The target is the copper-exporting ATPase of Granulibacter bethesdensis, possibly a single domain of it.

Target sequence: MTPTTILAIKGMTCEGCVNAVRRILLAVPGVSDASVTLGRAEISGGETARLMEAVRDAGFGAEILATE

Starting antibody Fv, numbered sequentially along its heavy (H:) and light (L:) chains, whose prefixes distinguish its residues from the target's: VH: EVKLVESGGGLVQPGGSLKLSCAASGITFSSSYMSWVRQTPEKRLEWVAYISSRSSIIYYPDTVKGRFTISRDNAKNSLYLQMSSLRSEDTAMYYCARERFGDDDPLHMDVWGAGTTVTVSS VL: DIQMTQSPSSLSASLGGKVTITCKASQDISNFVAWYQHKPGKGPRLLIQYASTLRPDIPSRFTGSGSGRDYSFSISNLEPEDIAIYYCLQEYRHFTFGGGTQLEIK

Backbone model:
Amino acid sequence: MTPTTILAIKGMTCEGCVNAVRRILLAVPGVSDASVTLGRAEISGGETARLMEAVRDAGFGAEILATE
Amino acid sequence: EVKLVESGGGLVQPGGSLKLSCAASGITFSSSYMSWVRQTPEKRLEWVAYISSRSSIIYYPDTVKGRFTISRDNAKNSLYLQMSSLRSEDTAMYYCARERFGDDDPLHMDVWGAGTTVTVSS
Amino acid sequence: DIQMTQSPSSLSASLGGKVTITCKASQDISNFVAWYQHKPGKGPRLLIQYASTLRPDIPSRFTGSGSGRDYSFSISNLEPEDIAIYYCLQEYRHFTFGGGTQLEIK
């Protein structure tokens, strides 16, 4: 089973930012899929710490809402 | 005024190595994501490498993975592409391109340099 | 990997006319398509992002549309400076360019 991480993304106030965050998350090793909507991301795979770092590297805030 | 200038292109034999540089001015380089993109002689554009602002995310397509290394020096506002094990298929005009993230403005590869030519030939 | 099939590979059209270029993605890419203009001696120029959103400095005679897997780009009221190669780019999963379309004006 591929772990799923749900993040709240802070500072994602425009719809164009959604694609940017999605592309960054997909670049994290081990990520198979990322579903991003305004303020929220659902990620399959990847290490949670690396997902958080990637979002923060892009200049957004990130908080874990759930992990499976 | 935002400007990117590539350098370091040249003629190299197959199997050789070359390091490209991209100097940035007029942008906040340390908050920009950067890519290398090449245009082949057949006029196809191919994305070659991607690096995040703090180098925490780096990605290569399979065509260059293991042969090319992207890096950056934020203190010098500079982006690099170290190419090794070069093949004739790597002959192209190489561009650096900027993406911004972290603002409320949508970001894409919106600033490009004019390119530097790499020719891999015996 | 996502493939982008761009058509046609070349076009010839009259001044003042209209041309349309298409790109088909190998999967649904949710409008994450950009369109670029490339002229010799310069880097590519971003015209349209997110399938249909014009960059602020781009004339409205450039338009983009589409959804899912099927995207179109049009130039109306063709001018001589529009001679260039045009590319689509998917931004859904990394980056894949279409094969390009050379526009000539007769």
């Amino acid at each position: 089973m591929t772990p799923t991480t749900i993040l709240a993304i802070k500072g994602m106030t425009c719809e164009g930012c959604v694609n940017a965050v999605r592309r960054i998350l997909l670049a994290v090793p081990g990520v198979s899929d990322a579903s991003v909507t305004l303020g929220r991301a659902e990620i399959s795979g990847g290490e949670t710490a690396r997902l958080m770092e990637a979002v923060r590297d892009a200049g957004f805030g990130a908080e874990i809402l759930a992990t499976e | 005024e935002v400007k990117l200038v590539e350098s370091g292109g040249g003629l190299v034999q197959p199997g050789g190595s070359l390091k490209l540089s991209c100097a940035a001015s007029g942008i906040t380089f340390s908050s920009s994501y950067m890519s290398w993109v090449r245009q082949t002689p057949e006029k196809r554009l191919e994305w070659v490498a991607y690096i995040s602002s703090r180098s925490s995310i780096i990605y290569y397509p399979d065509t260059v993975k293991g042969r090319f290394t992207i890096s950056r020096d934020n203190a010098k506002n500079s982006l690099y592409l170290q190419m090794s094990s070069l093949r004739s298929e790597d002959t192209a005009m190489y561009y650096c391109a900027r993406e911004r993230f972290g603002d409320d403005d949508p970001l894409h590869m919106d600033v490009w340099g004019a390119g530097t030519t790499v020719t891999v030939s015996s | 990997d996502i493939q982008m099939t761009q058509s046609p590979s070349s076009l010839s059209a009259s001044l003042g006319g209209k041309v349309t270029i298409t790109c088909k993605a190998s999967q649904d890419i949710s409008n994450f398509v950009a369109w670029y203009q490339h002229k010799p001696g310069k880097g590519p120029r971003l015209l349209i992002q997110y399938a249909s959103t014009l960059r602020p400095d781009i004339p409205s005679r450039f338009t983009g549309s589409g959804s899912g897997r099927d995207y179109s780009f049009s130039i109306s009221n063709l001018e001589p400076e529009d001679i260039a190669i045009y590319y689509c780019l998917q931004e859904y999963r990394h980056f894949t360019f279409g094969g390009g379309t050379q526009l000539e004006i007769k």

Nothing here is measured in a lab: every structure and every outcome comes from a prediction model.

We begin with H:R54->V and H:E99->W, which seem to hurt predicted binding. H:R54 in CDR-H2 forms a salt bridge with the target's D57, and H:E99 in CDR-H3 forms one with R23. Hydrophobic replacements can supply neither, but the model cannot place this variant reliably, and we cannot divide the blame.

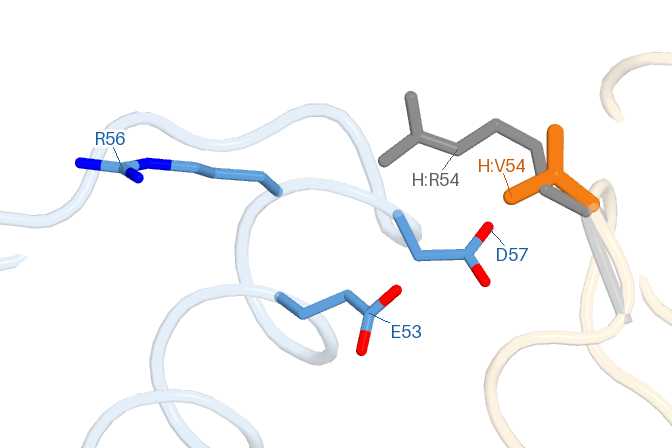
H:R54->V near E53, R56 and D57, with the old side chain gray, the new one orange and target residues blue. Throughout, dashed lines are the polar contacts of just the one model drawn; the description keeps to bonds found in a majority of the models.

In round two, predicted affinity after H:E99->Y stands below that of the incumbent, still our starting design. The binding geometry is again uncertain. Since this mutation comes alone, we can infer that trading R23's acidic partner for a bulky aromatic is costly.

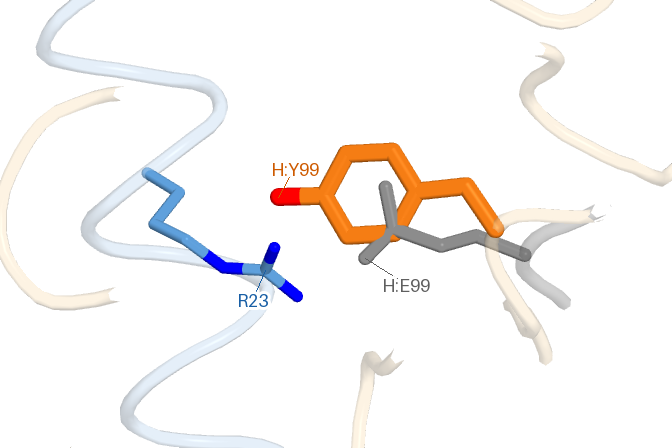
H:E99->Y near R23, with the variant laid onto the earlier design's pose.

Next, the modelled affinity conferred by H:Y33->D, H:D104->I and L:R93->S trails the incumbent's by a wide margin. H:Y33 in CDR-H1 lies against I24, D57 and A58 and hydrogen-bonds to the A58 backbone. L:R93 contacts L26 and the S32 backbone, while H:D104 only grazes C14. An aspartate beside D57 is a plausible culprit, though no dependable structure emerges to confirm it.

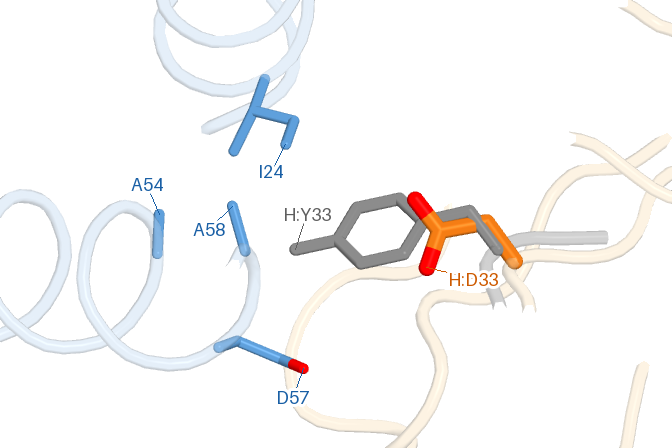
H:Y33->D with I24, A54, D57 and A58.

Per the model, H:S53->K with H:F101->W probably leaves recognition of the target intact. The lysine keeps the serine's backbone hydrogen bond to D57. The tryptophan keeps contact with A20, I24 and A58 and also reaches F60, while H:R54 loses its salt bridge. Gains and losses may cancel, and we keep the incumbent.

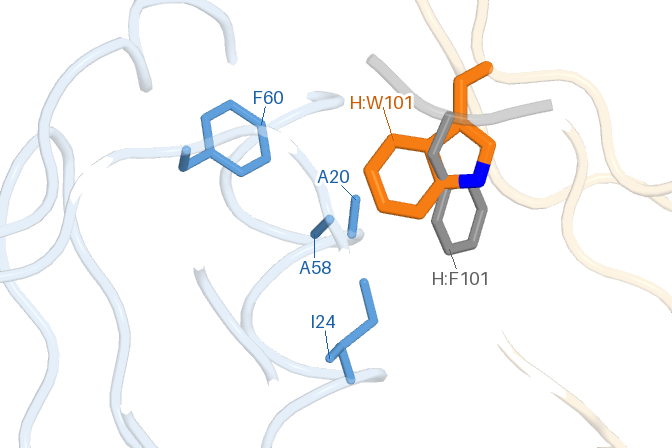
H:F101->W with A20, I24, A58 and F60, the old binder laid onto the new pose.

Given L:Y92->L, the model would expect weaker binding. This CDR-L3 tyrosine rests against R22 and hydrogen-bonds to it through the backbone. A flat ring may suit arginine better than leucine does, but the variant's placement is too uncertain to tell.

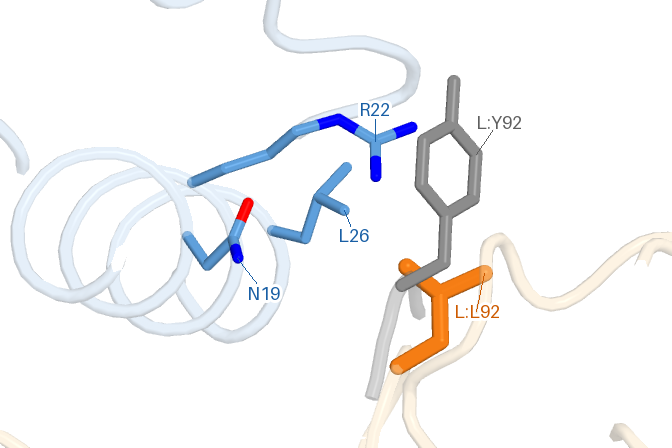
L:Y92->L with N19, R22 and L26.

The L:F95->P change seems to do nothing to predicted binding. Phenylalanine sits against R23, and proline hardly reaches it, so the ring appears dispensable. The incumbent stays.

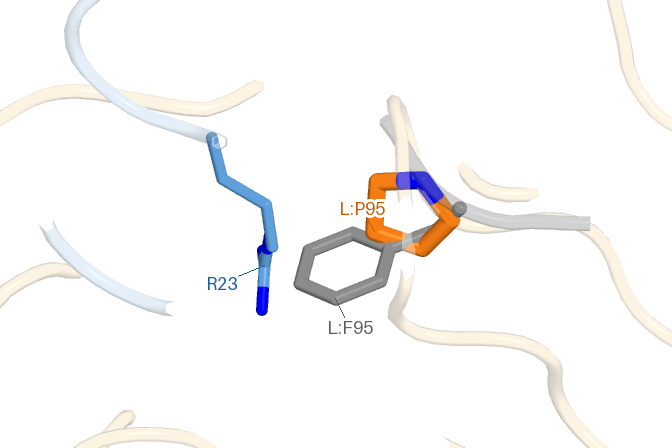
L:F95->P beside R23.

Predicted affinity after H:D103->G, H:L107->F and L:E91->H stands below the incumbent's. The heavy-chain positions start with only glancing contacts, H:D103 with C14 and C17, and H:L107 with R23. L:E91 touches R23 and makes a backbone hydrogen bond to N19. Removing an acid near R23 could matter, but we have three mutations and no trustworthy pose.

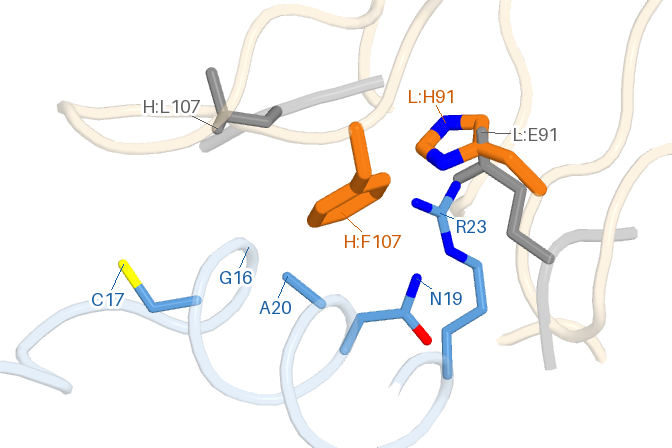
H:L107->F and L:E91->H with G16, C17, N19, A20 and R23.

In round eight, the computed affinity conferred by H:Y50->W, H:S52->L and H:D104->G exceeds the incumbent's. Where H:Y50 only brushes I24, tryptophan settles against I24 and A27. H:L52 gives up the serine's hydrogen bond to D57 and packs against I24, A54 and D57. H:G104 stays peripheral, and H:F101 shifts from A20 and I24 toward G59. Better coverage of the hydrophobic patch across the target's helices is the likely explanation, although no mutation is tested alone. All three go into the new incumbent.

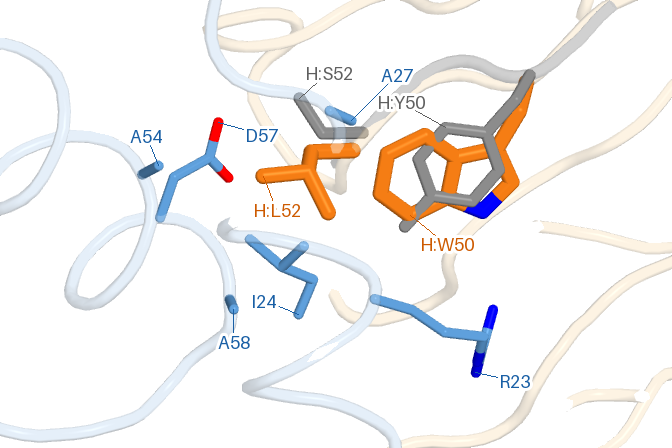
H:S52->L and H:Y50->W with R23, I24, A27, A54, D57 and A58.

Per the model, combining H:S56->E, H:I57->M and L:E91->K probably impairs recognition. H:E56 gains a salt bridge with the target's R50, but loses the serine's hydrogen bonds to D57 and approaches the acidic E53. H:M57 leaves A27 and V28, and L:K91 puts positive charge beside R23. The like-charge encounters and lost contacts may outweigh the new pairings.

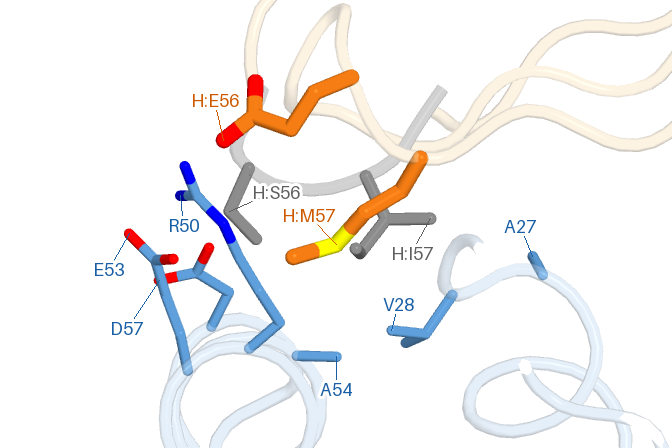
H:I57->M and H:S56->E with A27, V28, R50, E53, A54 and D57.

Given H:I57->W and L:H94->Q, the model would expect greatly diminished binding. The tryptophan reaches E53 and D57 but loses A27, while H:W50 also loses A27 and H:L52 loses A54. Position L:94 is marginal before and after. Perhaps the large ring unsettles its neighbours, so touching more residues need not mean fitting better.

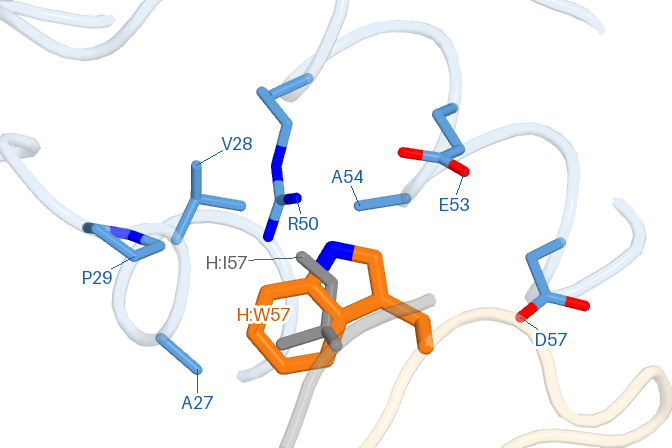
H:I57->W with A27, V28, P29, R50, E53, A54 and D57.

H:S53->G seems to make no difference to predicted binding. The backbone hydrogen bond to D57 fades to a faint contact, which suggests that this bond is expendable. We keep the serine.

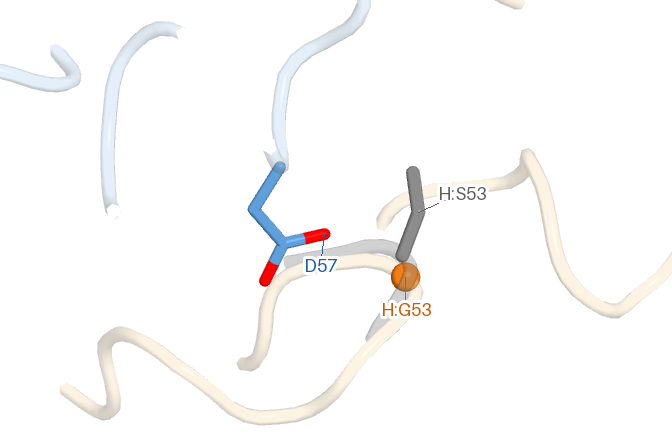
H:S53->G beside D57.

Modelled affinity after H:I57->M and L:F32->M stands below the incumbent's. Both methionines keep their predecessors' partners: A27, V28 and A54 for H:57, and N19 for L:32 in CDR-L1. Nearby, H:W50 loses A27 and H:L52 loses I24, though other contacts form. Flexible side chains may support the interface less well, but the contacts give no clear answer.

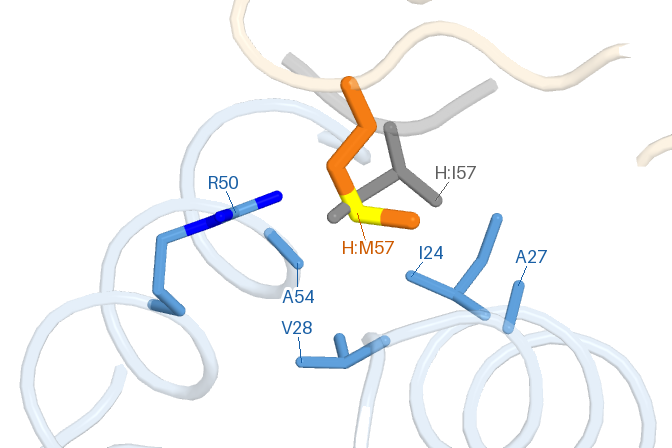
H:I57->M with I24, A27, V28, R50 and A54.

The predicted affinity conferred by H:S53->E and L:Y92->L falls far short of the incumbent's. Glutamate loses the backbone hydrogen bond and brings negative charge up to D57. Since lysine and glycine are tolerated here, repulsion is a reasonable suspect. The leucine keeps both interactions with R22, yet it is unfavorable alone in round five and may share the blame.

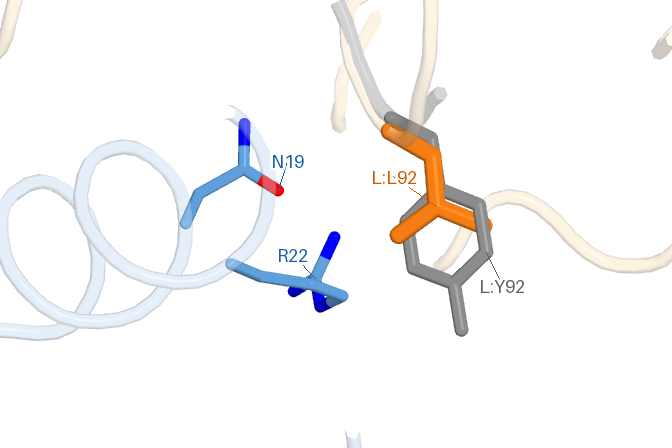
L:Y92->L with N19 and R22.

Per the model, H:S56->N with L:Y92->D probably impairs recognition severely. H:S56 fits against E53 and D57, hydrogen-bonding to D57 and R50, while L:Y92 covers R22. Aspartate might in principle pair with that arginine, but the model finds no convincing complex, and either mutation could be responsible.

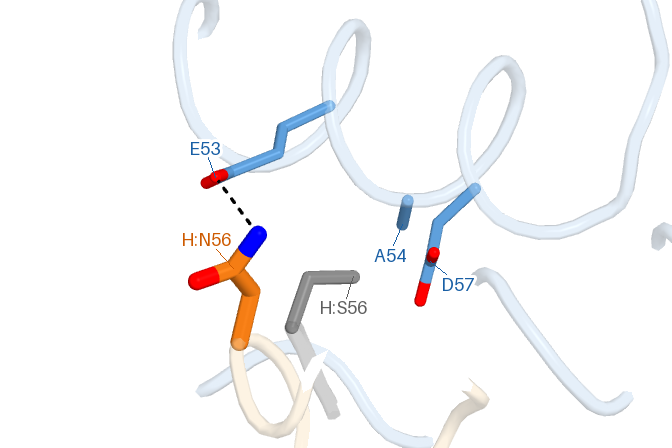
H:S56->N with E53, A54 and D57.

Given H:I58->T, the model would expect unaltered binding. This CDR-H2 isoleucine has no lasting contact with the target, and threonine merely skims A27. There is apparently little to gain or lose, and the incumbent stands.

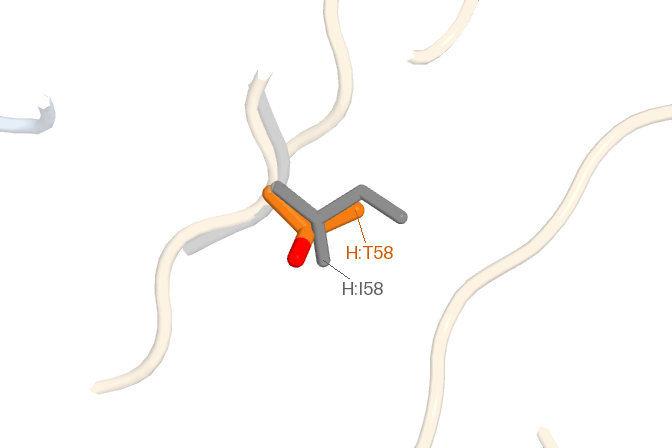
H:I58->T, with no target residue close enough to be drawn.

The L:F95->L change seems to help predicted binding greatly. Leucine lies against R23 just as phenylalanine does. H:W50 now reaches R23 too, while H:Y33 loses its hold on A58 and H:L52 loses A54. Leucine may leave room for the tryptophan while keeping contact that proline largely gives up, though the contacts hardly explain so large a gain. This becomes the incumbent.

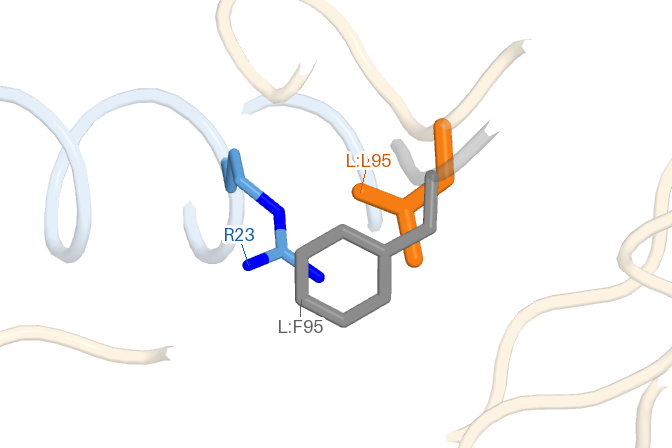
L:F95->L beside R23.

Predicted affinity after H:W50->Y and H:I58->T stands far below the incumbent's. Tryptophan spans R23, I24 and A27, whereas tyrosine only grazes R23 and I24, and H:S56 loses its side-chain hydrogen bond to D57. Because H:I58->T is neutral alone on the previous incumbent, the smaller ring at H:50 is the likely cause.

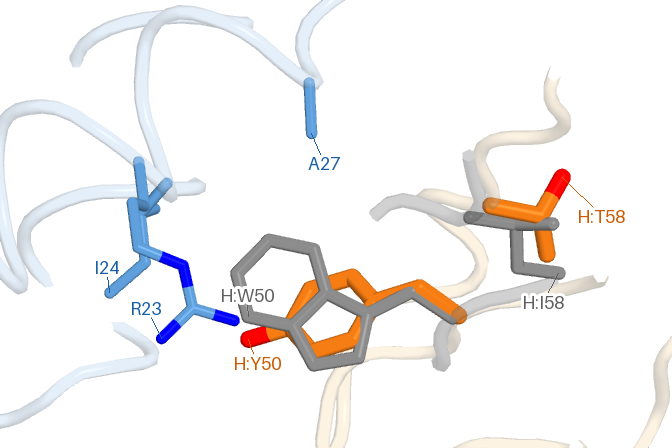
H:W50->Y and H:I58->T with R23, I24 and A27.

The computed affinity conferred by H:Y59->M and H:H108->T exceeds the incumbent's. Methionine takes over the tyrosine's contact with A27, and H:108 has no stable target contact either way. H:Y33 regains A58 and H:L52 regains D57, while H:W50 loses R23 and A27 and H:P106 loses G16. The benefit may be an indirect resettling of the loops, which we cannot assign to either mutation. We keep both.

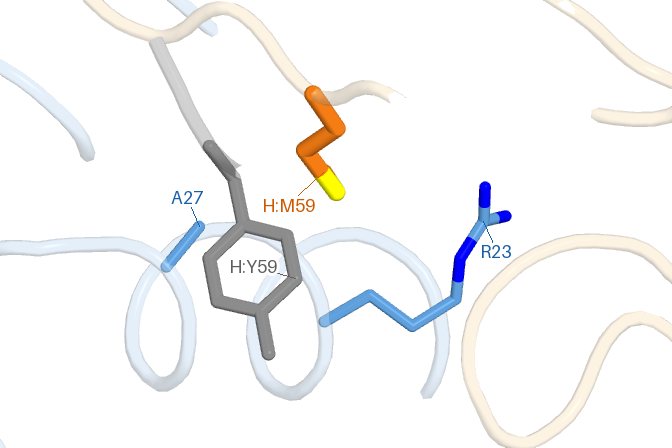
H:Y59->M with R23 and A27.

That gives us the best design overall, carrying H:Y50->W, H:S52->L, H:Y59->M, H:D104->G, H:H108->T and L:F95->L. Its interface is confidently modelled, and it is predicted to bind far better than the starting antibody.

Final sequence: VH: EVKLVESGGGLVQPGGSLKLSCAASGITFSSSYMSWVRQTPEKRLEWVAWILSRSSIIMYPDTVKGRFTISRDNAKNSLYLQMSSLRSEDTAMYYCARERFGDGDPLTMDVWGAGTTVTVSS VL: DIQMTQSPSSLSASLGGKVTITCKASQDISNFVAWYQHKPGKGPRLLIQYASTLRPDIPSRFTGSGSGRDYSFSISNLEPEDIAIYYCLQEYRHLTFGGGTQLEIK

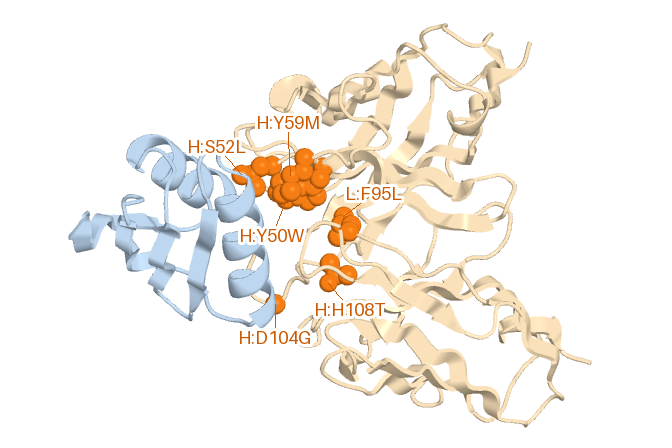
The whole final complex, with the target pale blue, the binder pale orange and side chains that differ from the start as orange spheres.

So what does this target want? The predictions favor hydrophobic coverage of I24, A27, V28, A54 and A58, shared among tyrosine at H:33, tryptophan at H:50, leucine at H:52, isoleucine at H:57 and methionine at H:59. Alongside, D57 takes hydrogen bonds from the CDR-H2 backbone and the small hydroxyl side chain of H:S56, and the aromatic H:F101 covers G59 and F60. On the light chain, the predictions favor tyrosine at L:92 against R22 and leucine at L:95, the clearest single gain. L:F32 and L:E91 meet N19, and L:R93 meets L26.

They argue against bulky aromatics in place of H:E99, although its salt bridge is not evident in the final model. With less certainty, because these mutations come in groups, they also disfavor acids near E53 and D57, positive charge beside R23, and methionine or tryptophan at H:57. Positions H:53 and H:58 look more forgiving, provided H:53 does not turn acidic.